The target was protein ApaG: MNSTTTQGVTVSVSTSYLSEYSSPNQEHFVFAYRIDIRNHSEYTVKLLRRHWHIYDANGVVREVEGEGVVGQQPTLEPGDAHQYVSGCNLKTGIGKMRGTYLMERVADGRTFEVEIPEFTLVVPFRLN

The starting antibody Fv, numbered sequentially along each chain: VH: DVQLQESGPSLVKPSQTLSLTCSVTGDSITNYSWSWIRKFPGNRLEYMGYVDSRGFTRYNPSLKSRISITRDTSKNQYYLDLNSVTTEDTATYYCANRSGNYWGQGTLVTVSA VL: DIVLTQSPATLSVTPGNSVSLSCRASQSVDKDLHWYQQKSHESPRLLIKFASQLVSGIPSRFSGSGSGTDFTLSINSVETEDFGMYFCQQGKEFPYTFGGGTKLEIK

All structures and effects on binding described here were computed, not measured in experiments.

## Round 1

VH R58E, VL D30F and VL F50N together raised predicted binding far above that of the starting design, and the variant became the current lead.

In CDR-H2, VH R58 had formed a salt bridge with target E67. Glutamate bridged to target R49 instead, despite lying near the like charge of E67. VH Y50 gained a hydrogen bond to R49, while VH R54 lost contact with target H51. VL position 30 had no stable partner before or after, and VL N50 traded the phenylalanine's packing on target T75 for a graze of V106. Better pairing of R49 is a plausible explanation, though no edit was tested alone.

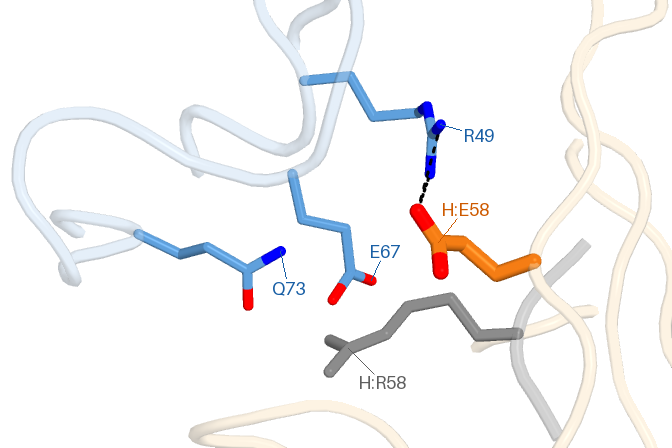
VH R58E with target R49, E67 and Q73, showing the old side chain in gray, the new one in orange and target residues in blue. Here and below, any dashes link polar atoms that lie close in one sampled model; the text goes by what most predictions agree on, which may be fewer bonds.

## Round 2

In silico, the affinity of the VL F30E and VL N50F variant fell far below the current lead's.

Position 30 in CDR-L1 still had no steady partner, position 50 in CDR-L2 lost its faint contact with target V106, and the Fv shifted on the target. Such small local changes do not explain the drop.

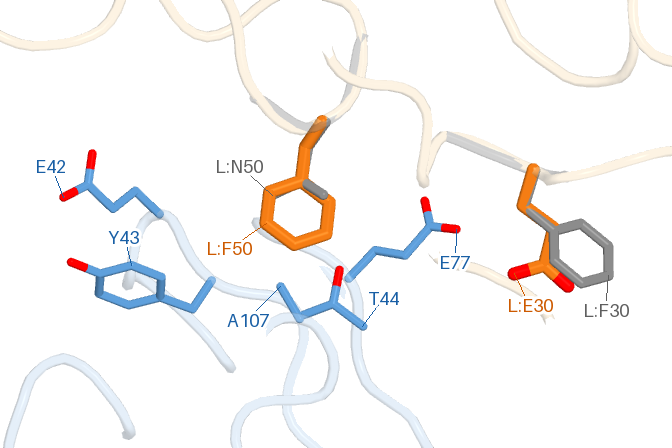
VL N50F and VL F30E with target E42, Y43, T44, E77 and A107, the old binder overlaid on the new pose.

## Round 3

With VH Y50F, VH F56Y and VL F94D, predicted affinity was much lower than the current lead's.

Removing the hydroxyl of VH Y50 removed its hydrogen bonds to target R49 and E67. The ring at VH 56 moved from target H51 and E65 onto R49, where VH D52 and VH E58 lost their packing. In CDR-L3, VL D94 put a negative charge near E67, which the phenylalanine had only brushed. Lost bonds and added repulsion could both have contributed.

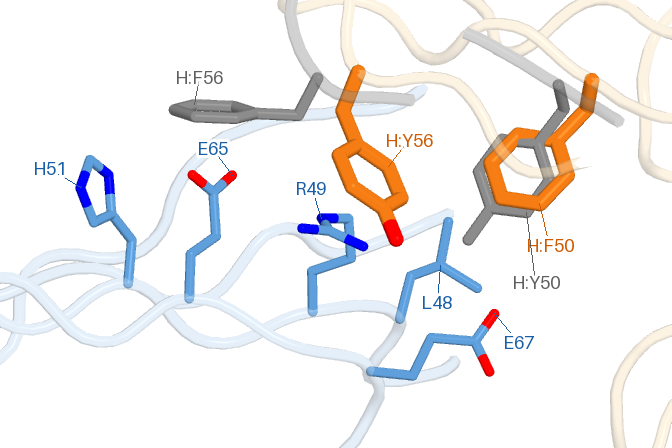
VH F56Y and VH Y50F with target L48, R49, H51, E65 and E67.

## Round 4

VH N31S, VH D52N and VH F56N sent predicted binding sharply down against the current lead.

The variant could not be placed reliably on the target. In the lead, VH N31 in CDR-H1 lay against target R110 and made a backbone hydrogen bond with T111, VH D52 bridged to R49, and VH F56 covered H51 and E65. Neutralizing the aspartate and removing the ring may have weakened neighboring anchors at once.

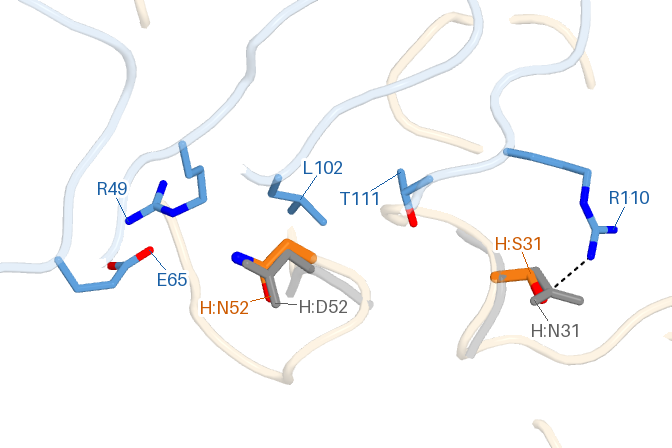
VH N31S and VH D52N with target R49, E65, L102, R110 and T111.

## Round 5

For VH R54E with VL K49Y, modelled affinity declined steeply relative to the current lead.

VH R54 had formed salt bridges with target E65 and E113, while the framework residue VL K49 hydrogen-bonded to the backbone of target V106 and A107. The Fv moved, leaving VH E54 against target A57 and N58 and VL Y49 against target Q26. An acid facing glutamates probably disfavored the original placement, as may the loss of the lysine's bonds.

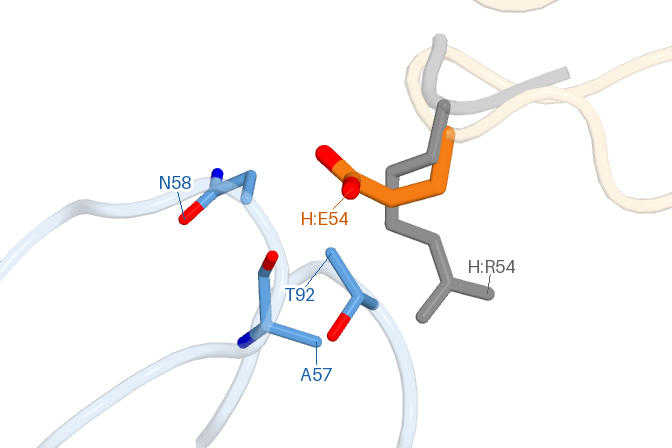
VH R54E with target A57, N58 and T92, the old binder overlaid on the new pose.

## Round 6

The VH N101Y and VL Y96S variant was expected to bind far more weakly than the current lead.

No dependable pose emerged. VH N101 in CDR-H3 had rested on target D108, where a tyrosine may have been too bulky. VL Y96 in CDR-L3 had hydrogen-bonded to target E67, a distance the much shorter serine was unlikely to span.

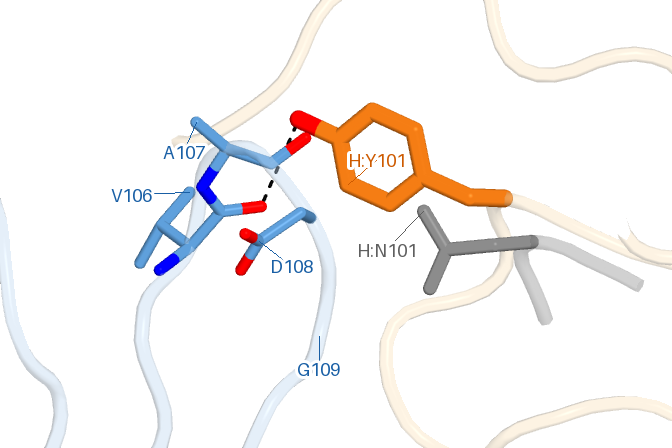
VH N101Y with target V106, A107, D108 and G109.

## Round 7

VH R54D and VH F56K lowered predicted binding by a wide margin against the current lead.

The Fv's placement became uncertain. As in round 5, an acid replaced the arginine that paired with target E65 and E113. Lysine at VH 56 offered a positive charge nearby, but evidently could not make up for losing both that arginine and the ring over target H51.

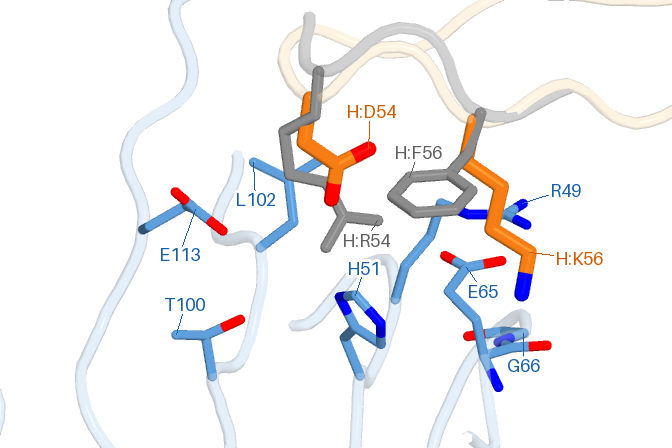
VH R54D and VH F56K with target R49, H51, E65, G66, T100, L102 and E113, the variant overlaid on the earlier design's pose.

## Round 8

The computed affinity of the VH D52S, VH S53G and VL G91V variant dropped far below the current lead's.

The modelling settled on no trustworthy complex. The VH edits removed the charge that paired with target R49 and the hydroxyl suited to bonding with T111. VL G91 had made a backbone hydrogen bond to target K46, which a branched valine might have disturbed.

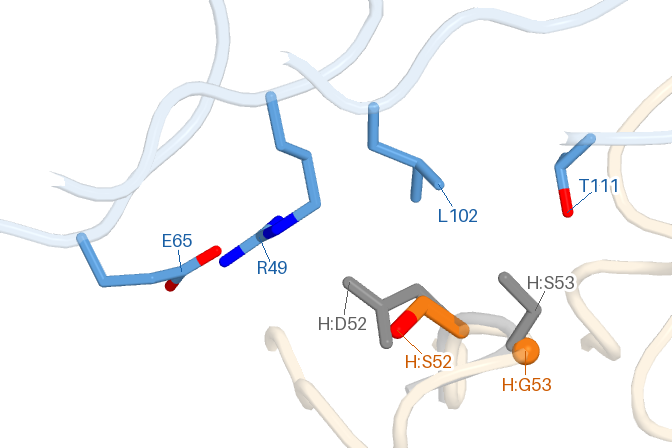
VH D52S and VH S53G with target R49, E65, L102 and T111, the variant overlaid on the earlier design's pose.

## Round 9

With VH D52Y and VH E58R, expected affinity was much lower than the current lead's.

VH Y52 packed broadly on target L48, R49, E67 and L102 and hydrogen-bonded to E67, while VH R58 restored the original salt bridge to E67. However, target R49 lost both acidic partners and its hydrogen bond from VH Y50. Pairing that arginine's charge seems to have mattered more than added packing.

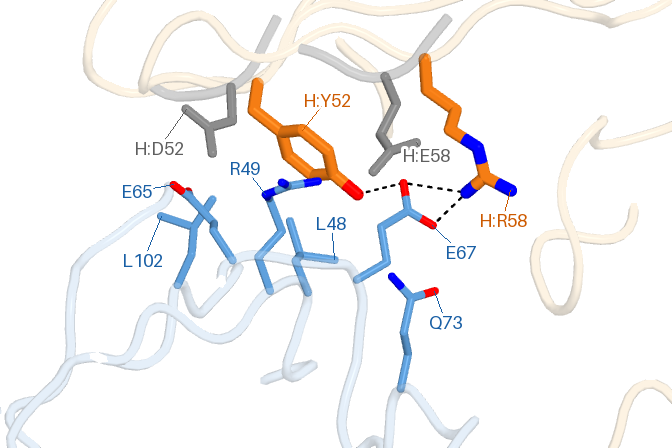
VH D52Y and VH E58R with target L48, R49, E65, E67, Q73 and L102.

## Round 10

VH F56K and VH E58K took predicted binding far below the current lead's.

The lysines formed salt bridges, VH K56 with target E65 and VH K58 with E67. The price was the aromatic packing on target H51, along with the VH E58 salt bridge and VH Y50 hydrogen bond to R49. Again, serving the target's glutamates at the expense of R49 appeared a poor trade.

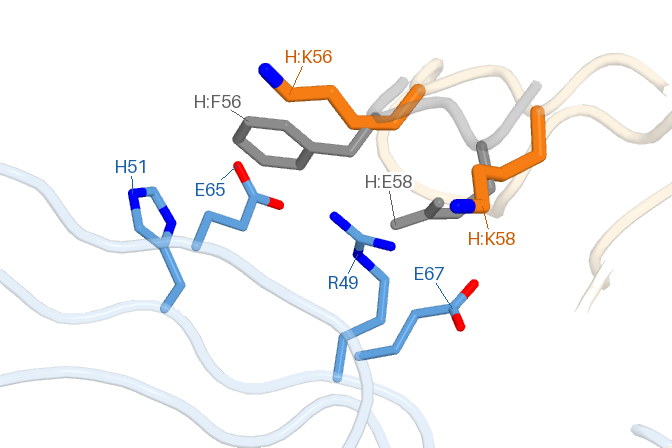
VH E58K and VH F56K with target R49, H51, E65 and E67.

## Round 11

In silico, affinity declined heavily from the current lead's with VH S53P and VL D32T.

Proline packed on target L102 and T111 but gave up the serine's hydrogen bond to T111. Nearby, VH D52 lost its packing and VH Y50 its bond to target R49, suggesting that proline disturbed CDR-H2. In CDR-L1, threonine made no lasting contact where the aspartate had bridged to target K46.

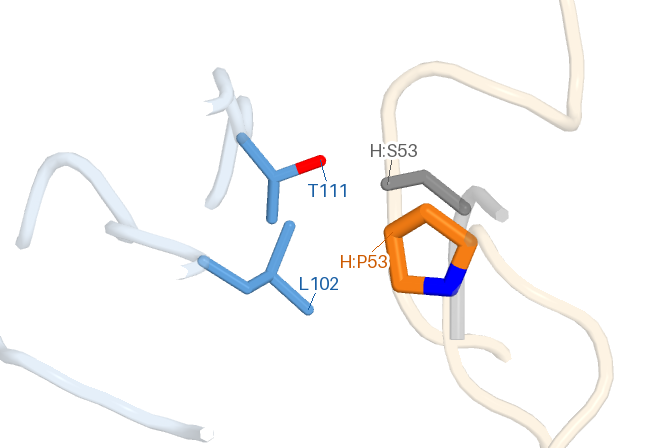
VH S53P with target L102 and T111.

## Round 12

The VH N101D and VL F30H variant had a higher predicted affinity than the current lead and replaced it.

VH D101 packed on target D108 just as the asparagine had, and VL H30, like the phenylalanine, found no stable partner. The contacts do not account for the gain, which cannot be assigned to either edit.

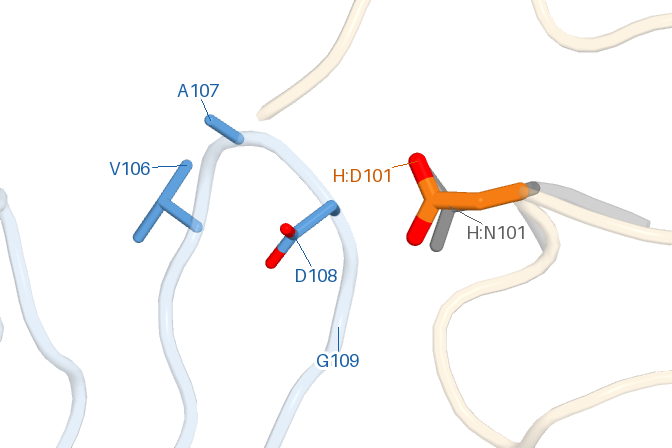
VH N101D with target V106, A107, D108 and G109.

## Round 13

VH E58I, VH N97H and VH R98I pushed predicted binding far below the current lead's.

The variant had no reliable pose. VH E58 had bridged to target R49, and VH R98 in CDR-H3 had bridged to E104 while lying on L48. Isoleucine could preserve neither charge pair, a likely cause of the decline. VH N97 had only skimmed target D108 and G109.

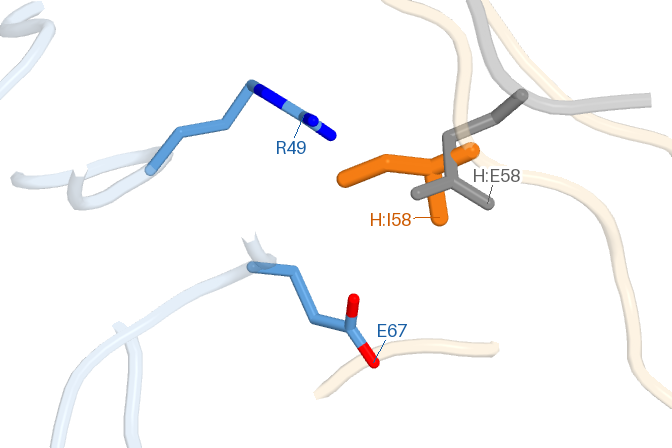
VH E58I with target R49 and E67.

## Round 14

Modelled affinity for the VL D32W, VL Q53I and VL K92N variant fell steeply relative to the current lead.

Tryptophan packed on target T75 but gave up the salt bridge to K46. VL positions 53 and 92 remained marginal, near target V106 and Q73 respectively. VH R54 gained hydrogen bonds to target H51 and T100 but left L102, and VH E58 lost packing on R49. As in round 11, leaving K46 without its acid may have been costly.

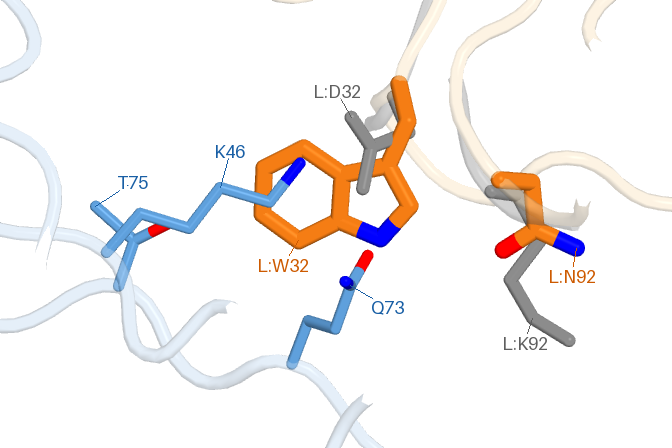
VL D32W and VL K92N with target K46, Q73 and T75.

## Round 15

With VH R54I, VH F56H and VH Y102R, expected affinity was far lower than the current lead's.

No convincing placement was found. Isoleucine could not keep the VH R54 salt bridge to target E65, and histidine put a smaller, more polar ring where VH F56 had covered H51 and E65. VH Y102 had hardly reached target D108, making the CDR-H2 edits the likelier causes.

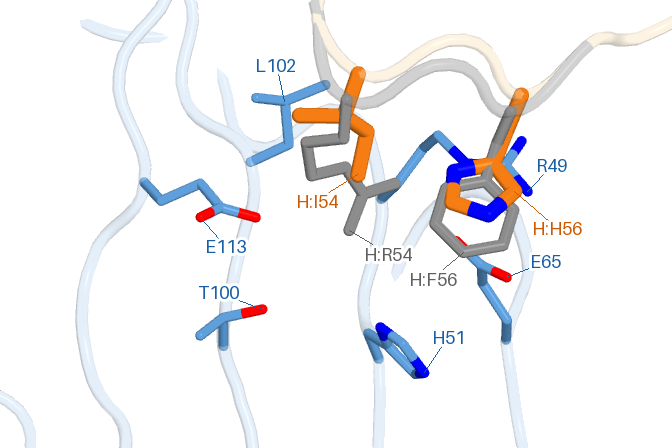
VH R54I and VH F56H with target R49, H51, E65, T100, L102 and E113.

## Round 16

VL H30F and VL D32Q left predicted binding about level with the current lead, which was kept.

VL position 30 again had no steady contact. Glutamine replaced the salt bridge to target K46 with a hydrogen bond. Unlike threonine and tryptophan at this position, it still engaged the lysine, suggesting that a neutral polar partner can suffice.

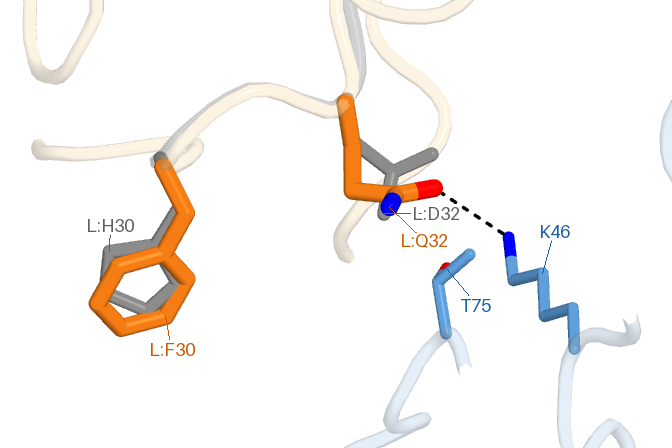
VL D32Q and VL H30F with target K46 and T75.

## Round 17

In silico, the VL H30F and VL G91D variant's affinity improved over the current lead's, and both edits were kept.

VL G91 had by then only grazed target K46 and Q73. Aspartate there formed a salt bridge with K46, taking over from VL D32, and VL F30 now packed on target Q72. VL K49 lost its hydrogen bond to the target A107 backbone. Since VL H30F also appeared in round 16 without a net gain, the aspartate may have been the important difference, though it was not tested alone.

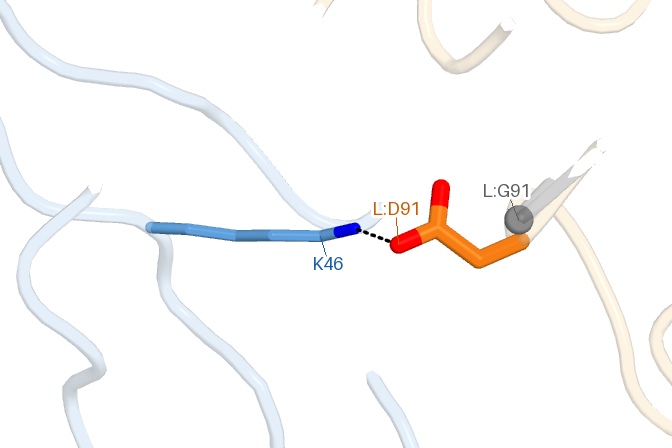
VL G91D with target K46.

## The resulting design

The best design overall came from round 17 and carried VH R58E, VH N101D, VL D30F, VL F50N and VL G91D. Its interface was modelled with confidence, and its predicted binding was far stronger than at the start.

Its sequence: VH: DVQLQESGPSLVKPSQTLSLTCSVTGDSITNYSWSWIRKFPGNRLEYMGYVDSRGFTEYNPSLKSRISITRDTSKNQYYLDLNSVTTEDTATYYCANRSGDYWGQGTLVTVSA VL: DIVLTQSPATLSVTPGNSVSLSCRASQSVFKDLHWYQQKSHESPRLLIKNASQLVSGIPSRFSGSGSGTDFTLSINSVETEDFGMYFCQQDKEFPYTFGGGTKLEIK

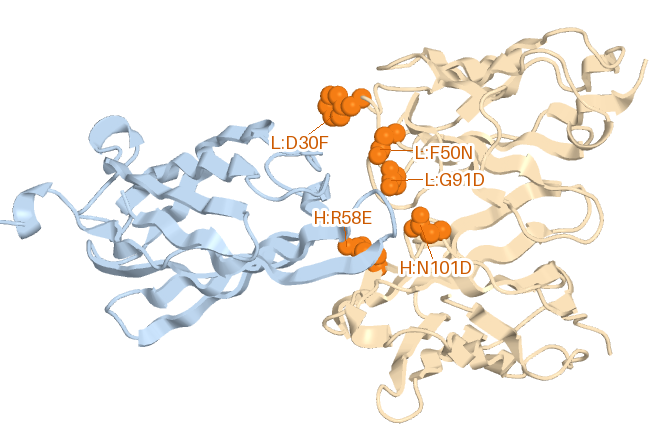
The whole final complex, with the target in pale blue, the binder in pale orange and side chains that differ from the start as orange spheres.

## What the target wants

Because edits always came in groups, these preferences are inferences. The predictions favored a CDR-H2 matched to the mixed charges on the target's strands. Target R49 was best served by acids at VH 52 and 58, with the VH Y50 hydroxyl bonding to both R49 and E67, and VL Y96 also bonding to E67. Target E65 and E113 suited arginine at VH 54, and H51 suited phenylalanine at VH 56.

Target K46 favored an acid at VL 91 or 32, with glutamine apparently tolerated at VL 32. The remaining anchors were VH R98 for target E104, VH D27, N31 and Y32 around R110, VH N31 and S53 for T111, and VL K49 for the V106 backbone. Beside target D108, a short polar residue at VH 101 was accommodated.

The predictions argued against basic residues at VH 58, acidic or aliphatic ones at VH 54, removing the acid at VH 52, and leaving target K46 without a polar side-chain partner. Extra packing or new salt bridges did not pay off in the models when they displaced the partners of target R49 or K46.